The target is CNL1, a subunit of biogenesis of lysosome-related organelles complex 1 from the yeast Cyberlindnera. Its binding site lies on helices, where hydrophobic side chains are bordered by charged and polar ones. The binder is a nanobody of 121 residues.

Target sequence: MPEFRFRTAQRPDIHPLELVVQSVVGDSLEVLSTHLQTVHESQVVLIARIKAIDEKVKRWQSQAEIDTDVKAMEERLSLVKKRLMVLLDRLDVIEARVKRQMVT

Starting nanobody: QVQLVESGGGLVQAGGSLRLSCAASGFTVSIYLMRWYRQAPGKEREWVAAIWPGSDDTYYADSVKGRFTISRDNAKNTVYLQMNSLKPEDTAVYYCNVLGAVAGSRAGFYWGQGTQVTVSA

Predicted starting complex, target first:
Amino acid sequence: MPEFRFRTAQRPDIHPLELVVQSVVGDSLEVLSTHLQTVHESQVVLIARIKAIDEKVKRWQSQAEIDTDVKAMEERLSLVKKRLMVLLDRLDVIEARVKRQMVT
Amino acid sequence: QVQLVESGGGLVQAGGSLRLSCAASGFTVSIYLMRWYRQAPGKEREWVAAIWPGSDDTYYADSVKGRFTISRDNAKNTVYLQMNSLKPEDTAVYYCNVLGAVAGSRAGFYWGQGTQVTVSA
Repeated sequence: MPEFRFRTAQRPDIHPLELVVQSVVGDSLEVLSTHLQTVHESQVVLIARIKAIDEKVKRWQSQAEIDTDVKAMEERLSLVKKRLMVLLDRLDVIEARVKRQMVT
Repeated sequence: QVQLVESGGGLVQAGGSLRLSCAASGFTVSIYLMRWYRQAPGKEREWVAAIWPGSDDTYYADSVKGRFTISRDNAKNTVYLQMNSLKPEDTAVYYCNVLGAVAGSRAGFYWGQGTQVTVSA
């Protein structure tokens, strides 16, 4: 995907107030886009850490016969995964809104 | 560079089945969270299924549970969506998605071009 940037075009019939509003919105959207990039990076790291925990839990299951502590940990991990997927959906919606505002 | 290519869509009668494929390049599917989404005309894109790295735990939207199955073939670097008991409301463009920060690419959501699924009554 190409990188999105706010574009302003000077037109003879654009009211000066509209130009000021477009500039302010564009600057704010650029800052938000930078924060979204940081959030994406942290989420990639978080998914990798969850993967590592999953592998440890899988090893514990193969070593432990039947243990309520292992089952409780699996339930908590499943909850974390579900919550993260909800957050990823919300992030997708926010990112789509940002892209629409940057394209006028 | 990250690339996702969906295939396997088509026209099918209600009650029928289709298997969608998402061939990935530029990254290894087994170490990232892979998801399927769909978008019907005039609607927002909605989540369908996910498969987690490591555990291979799978998750589904309520509307598709018991009918759809997400799976992964690591040797082919491909994710699948087996769709059974299809209904007209399953008609949509289906997209494969990954959240990744692969070498030479920015962290972010990466999407395929989509594959059309049409279920006739």

Every structure and binding outcome here is computed rather than measured. Residues are numbered sequentially along each chain, not by an antibody scheme.

At the start, the binder's CDR2 loop sets W52 against target I47, I50, K81, L84 and M85. In CDR3, L99 and F109 both meet target H40, while framework residues Y37 and R45 reach target D89 and D92, respectively. Each trial alters the best binder so far, called the reference, and is compared with it.

Is G to L at position 54 deleterious to binding? Yes, it is predicted to be severely so. This CDR2 glycine only grazes target K51, E55 and K58, and with leucine the binder has no reliable placement. The loop may need glycine's backbone freedom, and a hydrophobic side chain offers little to such charged neighbours.

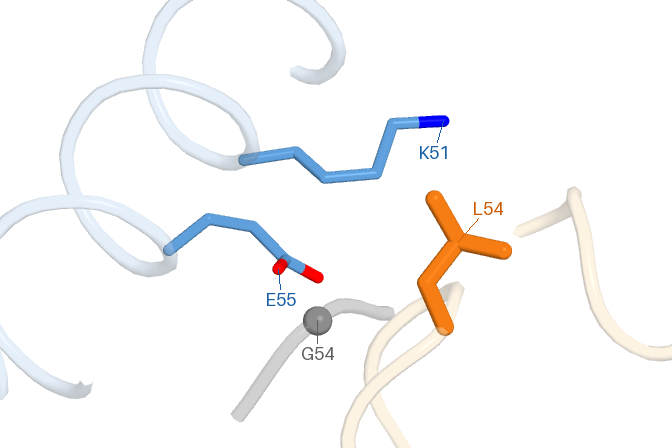
G to L at position 54 beside target K51 and E55, with the old residue gray, the new one orange and the target's residues blue. Each close-up shows one of several predicted models, with close polar atoms joined by dashes; some don't hold up in repeat predictions, and the text doesn't count them.

Does a variant with Y to F at position 59 and L to Y at position 99 bind more tightly than the reference? Yes, predicted binding is far tighter, and it becomes the reference. In CDR2, F59 keeps the tyrosine's packing against target K81, K82 and M85 and adds S78. In CDR3, L99 lies against target H40, Q43 and V44; Y99 trades V44 for I47 and L88 and hydrogen-bonds to H40. A ring with a polar tip plausibly suits this mixed surface, though the gain belongs to the pair of substitutions.

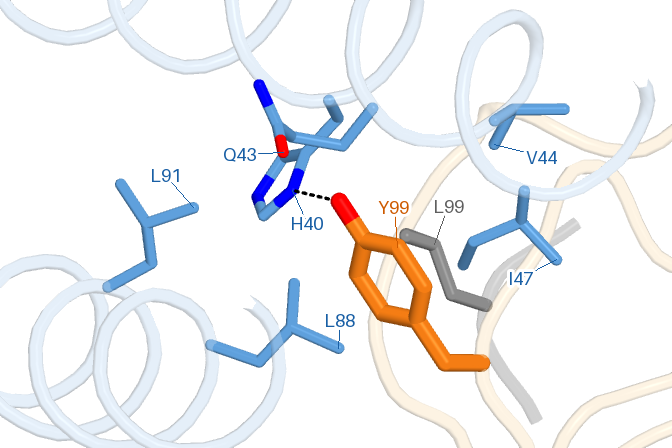
L to Y at position 99 among target H40, Q43, V44, I47, L88 and L91.

Does G to A at position 100 improve the fit at the interface? Yes, modelled binding improves, and the substitution is carried forward. Both residues merely brush target V44 from CDR3, but binder Y32 now meets V44, and binder L33 and P53 meet target I47. Alanine may act indirectly, by steadying the loop.

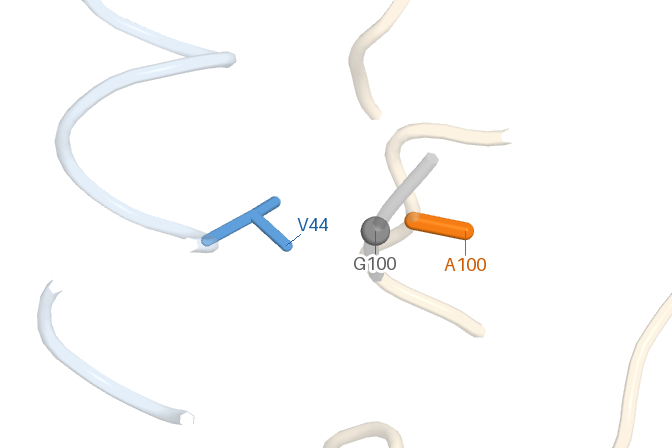
G to A at position 100 near target V44.

Could R to H at position 35 boost affinity? No, it is expected to reduce binding sharply. R35 in CDR1 forms a salt bridge with target D89, whereas the histidine variant finds no convincing bound arrangement. The lost charge need not be the cause, since a rigid ring may simply fit badly here.

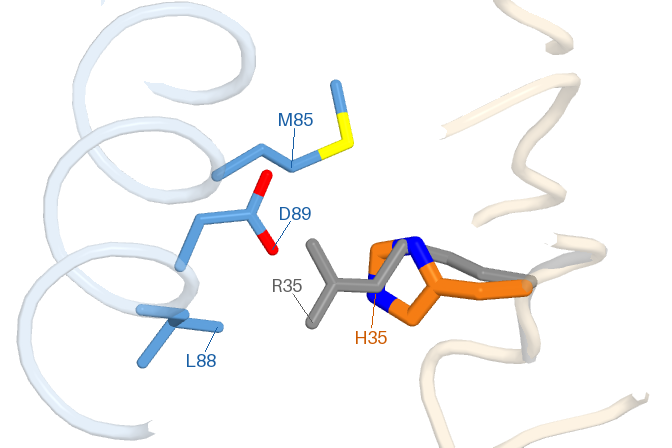
R to H at position 35, overlaid on the reference pose near target M85, L88 and D89.

Does Y to I at position 99 weaken or strengthen the binder's grip? It greatly weakens the predicted grip. Isoleucine still touches target H40 and L88, but gives up the hydrogen bond to H40 and the packing against Q43, V44 and I47. Hydrophobicity alone seems a poor replacement for tyrosine's reach and hydroxyl.

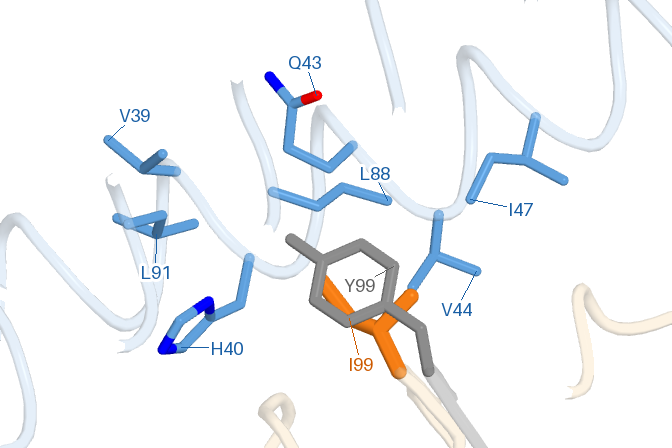
Y to I at position 99 among target H40, Q43, V44, I47 and L88.

Does P to K at position 53 improve or worsen binding? It worsens computed binding by a wide margin. The CDR2 proline rests on target I47 and K51, and the lysine variant cannot be placed with confidence. Lysine probably loosens the loop while bringing a positive charge near that of K51.

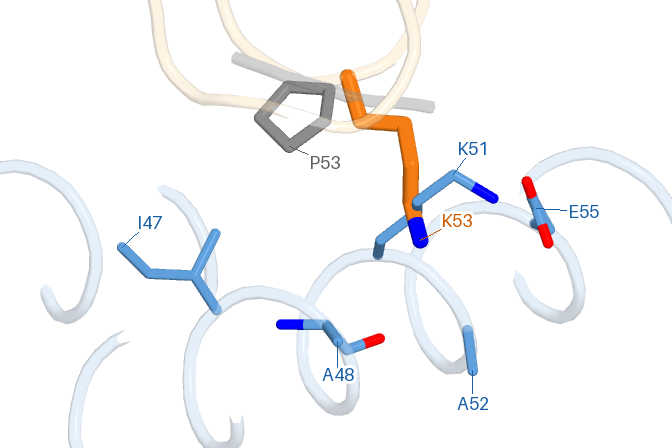
P to K at position 53, overlaid on the reference pose near target I47, K51 and E55.

Is G to K at position 108 harmful to binding? Yes, the predicted harm is large. The CDR3 glycine skims target H40, while lysine finds no lasting partner. Binder Y32 also loses target V44, and binder L33 and P53 lose target I47, suggesting that a side chain here disturbs how the loops sit.

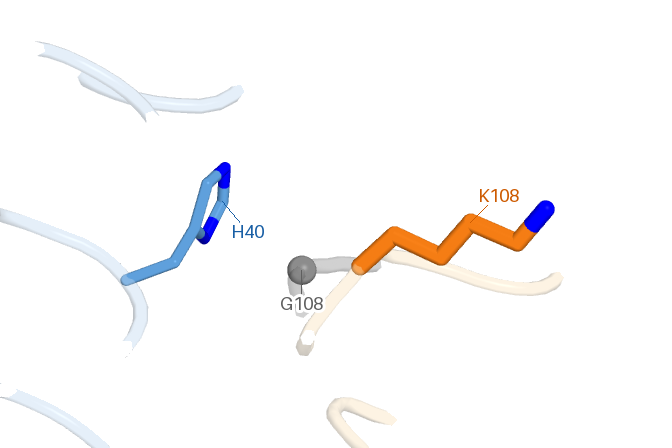
G to K at position 108 near target H40.

With R to S at position 35, does the binder hold the target more tightly? Yes, it is predicted to, and this variant becomes the reference. Serine gives up the salt bridge to target D89 and scarcely reaches M85, and binder Y37 loses D89 too. However, framework E44 gains packing against target V93 and salt bridges with R97 and R100. A small residue may let the framework settle in a way that neither arginine nor histidine allows.

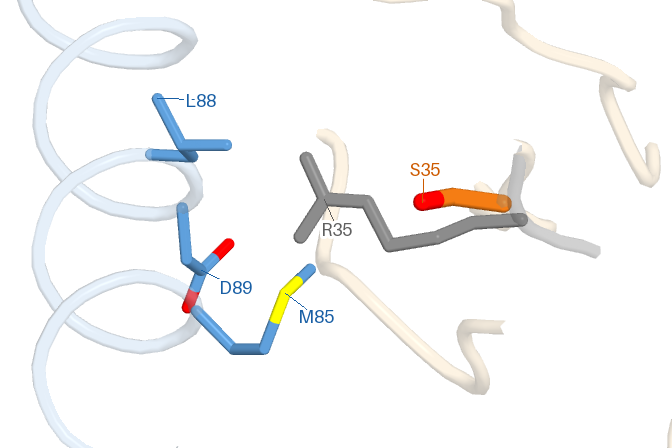
R to S at position 35 near target M85, L88 and D89.

Does L to K at position 33 make the surfaces more complementary? No, modelled binding becomes much worse. L33 in CDR1 lies against target I47 and M85, and with lysine no dependable complex emerges. Burying a charge between these hydrophobic residues is probably costly, as may be losing leucine's shape.

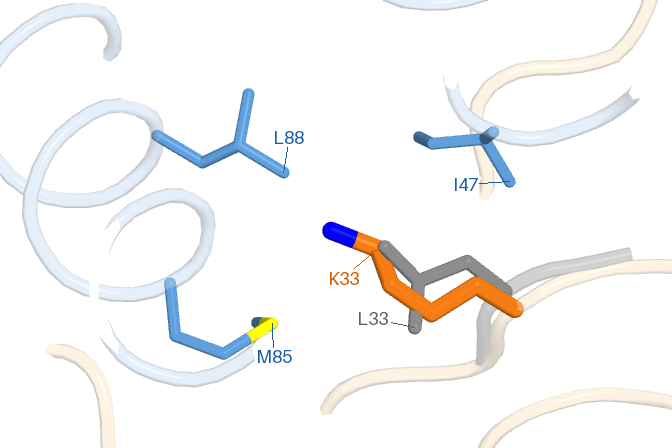
L to K at position 33, overlaid on the reference pose near target I47, M85 and L88.

Could S to R at position 55 raise affinity? No, predicted binding stays about level, so serine remains. This CDR2 serine hydrogen-bonds to target D54 and K81. Arginine loses those bonds, stays against D54 and forms a salt bridge with target E74, an exchange that appears to break even.

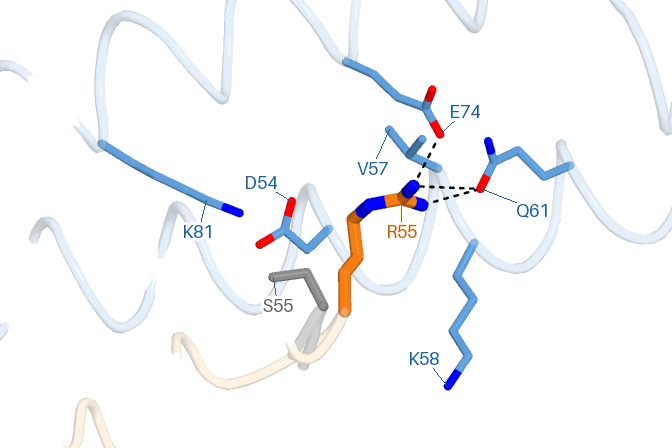
S to R at position 55 near target D54, K58, E74 and K81.

Does A to L at position 107 loosen or tighten the grip on the target? It loosens the modelled grip considerably. A107 in CDR3 nestles against target H40, E41 and V44, with a backbone hydrogen bond to Q37. Leucine keeps only H40 and E41, and binder R106 stops packing against Q37. The extra bulk probably pushes the loop off the helix.

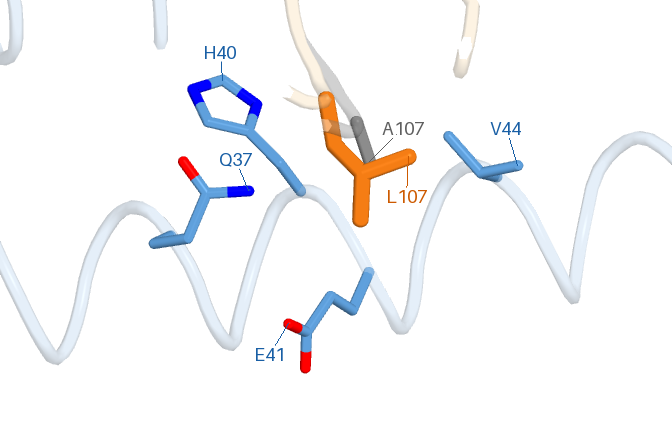
A to L at position 107 beside target Q37, H40, E41 and V44.

Is binding better or worse with L to M at position 33? It is predicted to be far worse. Methionine is hydrophobic too, yet leucine's packing against target I47 and M85 gives way to an uncertain placement of the whole binder. This suggests that leucine's particular shape matters, beyond its lack of charge.

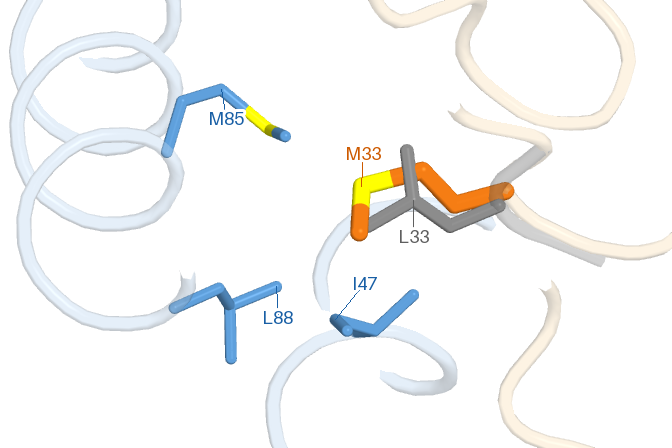
L to M at position 33, overlaid on the reference pose near target I47, M85 and L88.

Are W to R at position 52 and F to Y at position 109 together deleterious? Yes, computed binding falls steeply, and no trustworthy pose remains. In the reference, W52 spans target I47, I50, K81, L84 and M85, while F109 covers target H40, L88, L91 and D92. Both substitutions bring polarity to largely hydrophobic patches, so either or both could be responsible.

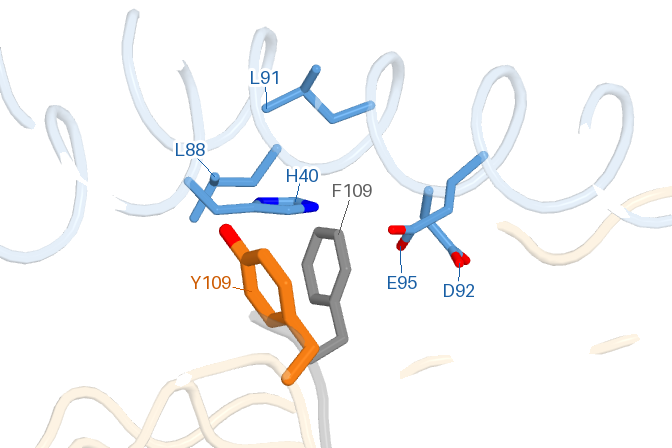
F to Y at position 109, overlaid on the reference pose near target H40, L88, L91 and D92.

Does Y to R at position 99 give tighter binding than the reference? No, predicted binding is much weaker. Tyrosine hydrogen-bonds to target H40 and lies against Q43, V44, I47 and L88, whereas the arginine variant has no well-defined placement. Arginine has the length, but it lacks the ring and would probably bury a charge.

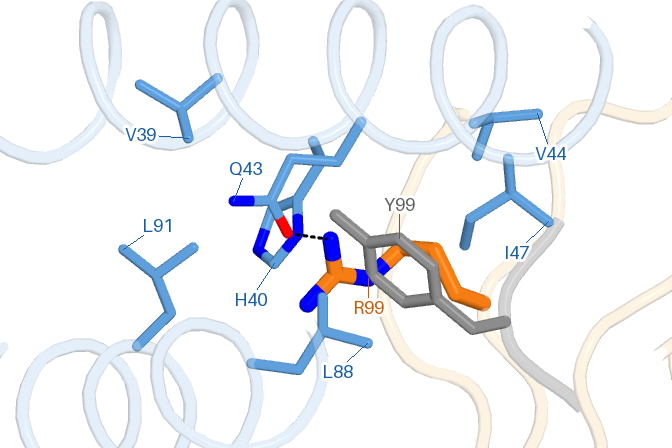
Y to R at position 99 among target H40, Q43, V44, I47 and L88.

Does G to L at position 108 improve complementarity? No, modelled binding worsens greatly. Where glycine hardly meets target H40, leucine packs against both H40 and E41. But binder A107 loses its backbone hydrogen bond to target Q37, and binder R106 is left holding Q37 only through a backbone bond. As with lysine, replacing this glycine seems to unsettle other contacts.

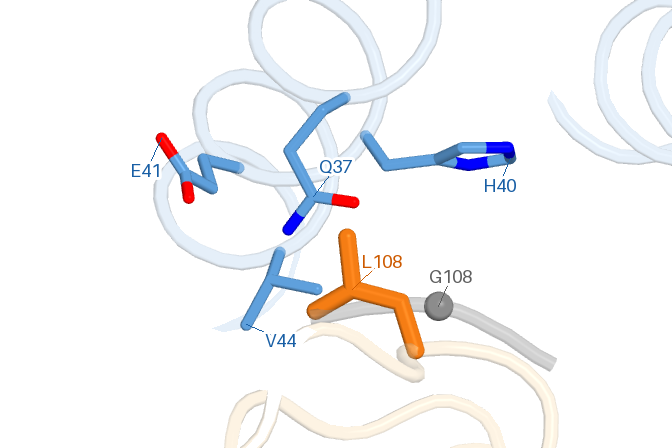
G to L at position 108 beside target Q37, H40, E41 and V44.

Could L to V at position 33, with A to E at position 100, boost affinity? No, the pair is expected to reduce binding. Valine keeps leucine's partners, target I47 and M85, and glutamate lies against target V44 and I47, where alanine only brushes V44. Binder Y99 meanwhile loses V44. A charge on a hydrophobic surface or valine's shorter reach could explain the decline, but the trial cannot separate them.

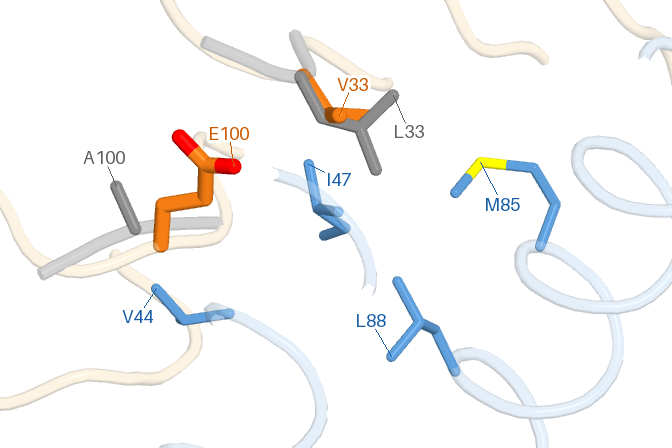
L to V at position 33 and A to E at position 100 near target V44, I47, M85 and L88.

Does G to W at position 54 weaken or strengthen the grip? It weakens the predicted grip. In this reference, glycine makes a backbone hydrogen bond to target K58. Tryptophan exchanges it for packing against target K51 and E55, and binder D57 ends up near the like charge of target D54. Since leucine also does poorly, the loop's shape probably favors glycine.

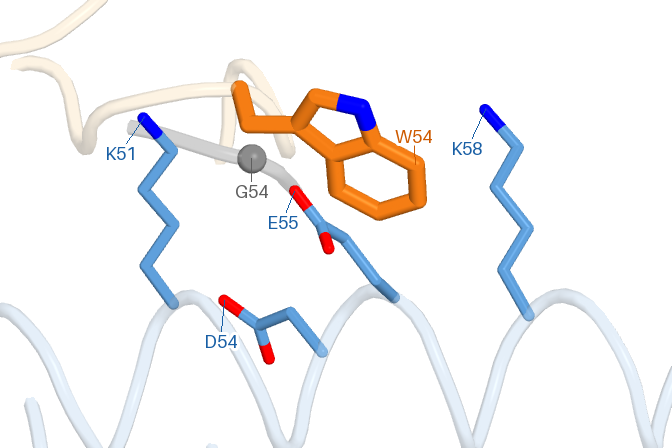
G to W at position 54 near target K51, D54, E55 and K58.

The best design overall carries R to S at position 35, Y to F at position 59, L to Y at position 99 and G to A at position 100. It is predicted to bind far better than the starting nanobody, with a confidently modelled interface.

Final nanobody: QVQLVESGGGLVQAGGSLRLSCAASGFTVSIYLMSWYRQAPGKEREWVAAIWPGSDDTFYADSVKGRFTISRDNAKNTVYLQMNSLKPEDTAVYYCNVYAAVAGSRAGFYWGQGTQVTVSA

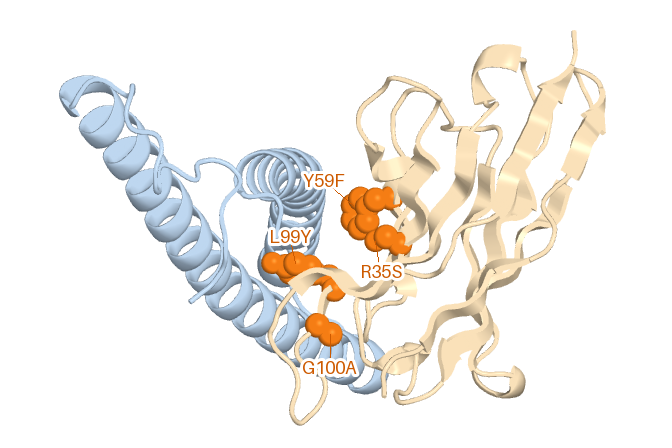
The whole final complex, with the target pale blue, the binder pale orange and the side chains that differ from the start as orange spheres.

For this target, the predictions favor an aromatic core: binder W52, F59, Y99 and F109 cover the surface around target H40, I47, K81, M85 and L88. Tyrosine is the best residue tried at binder position 99, combining broad packing with a hydrogen bond, and leucine is preferred at position 33. Around this core, the favored design pairs polar groups, with binder E44 meeting target R97 and R100, binder R45 meeting target D92, and binder S55 and D57 meeting target K81. Position 55 also tolerates arginine.

Elsewhere in the binder, the predictions favor compact residues: serine at 35, proline at 53, glycine at 54 and 108, and alanine at 100 and 107. They disfavor new charges against the hydrophobic patch and added bulk where the loops run close to the helices, even when that bulk makes new contacts.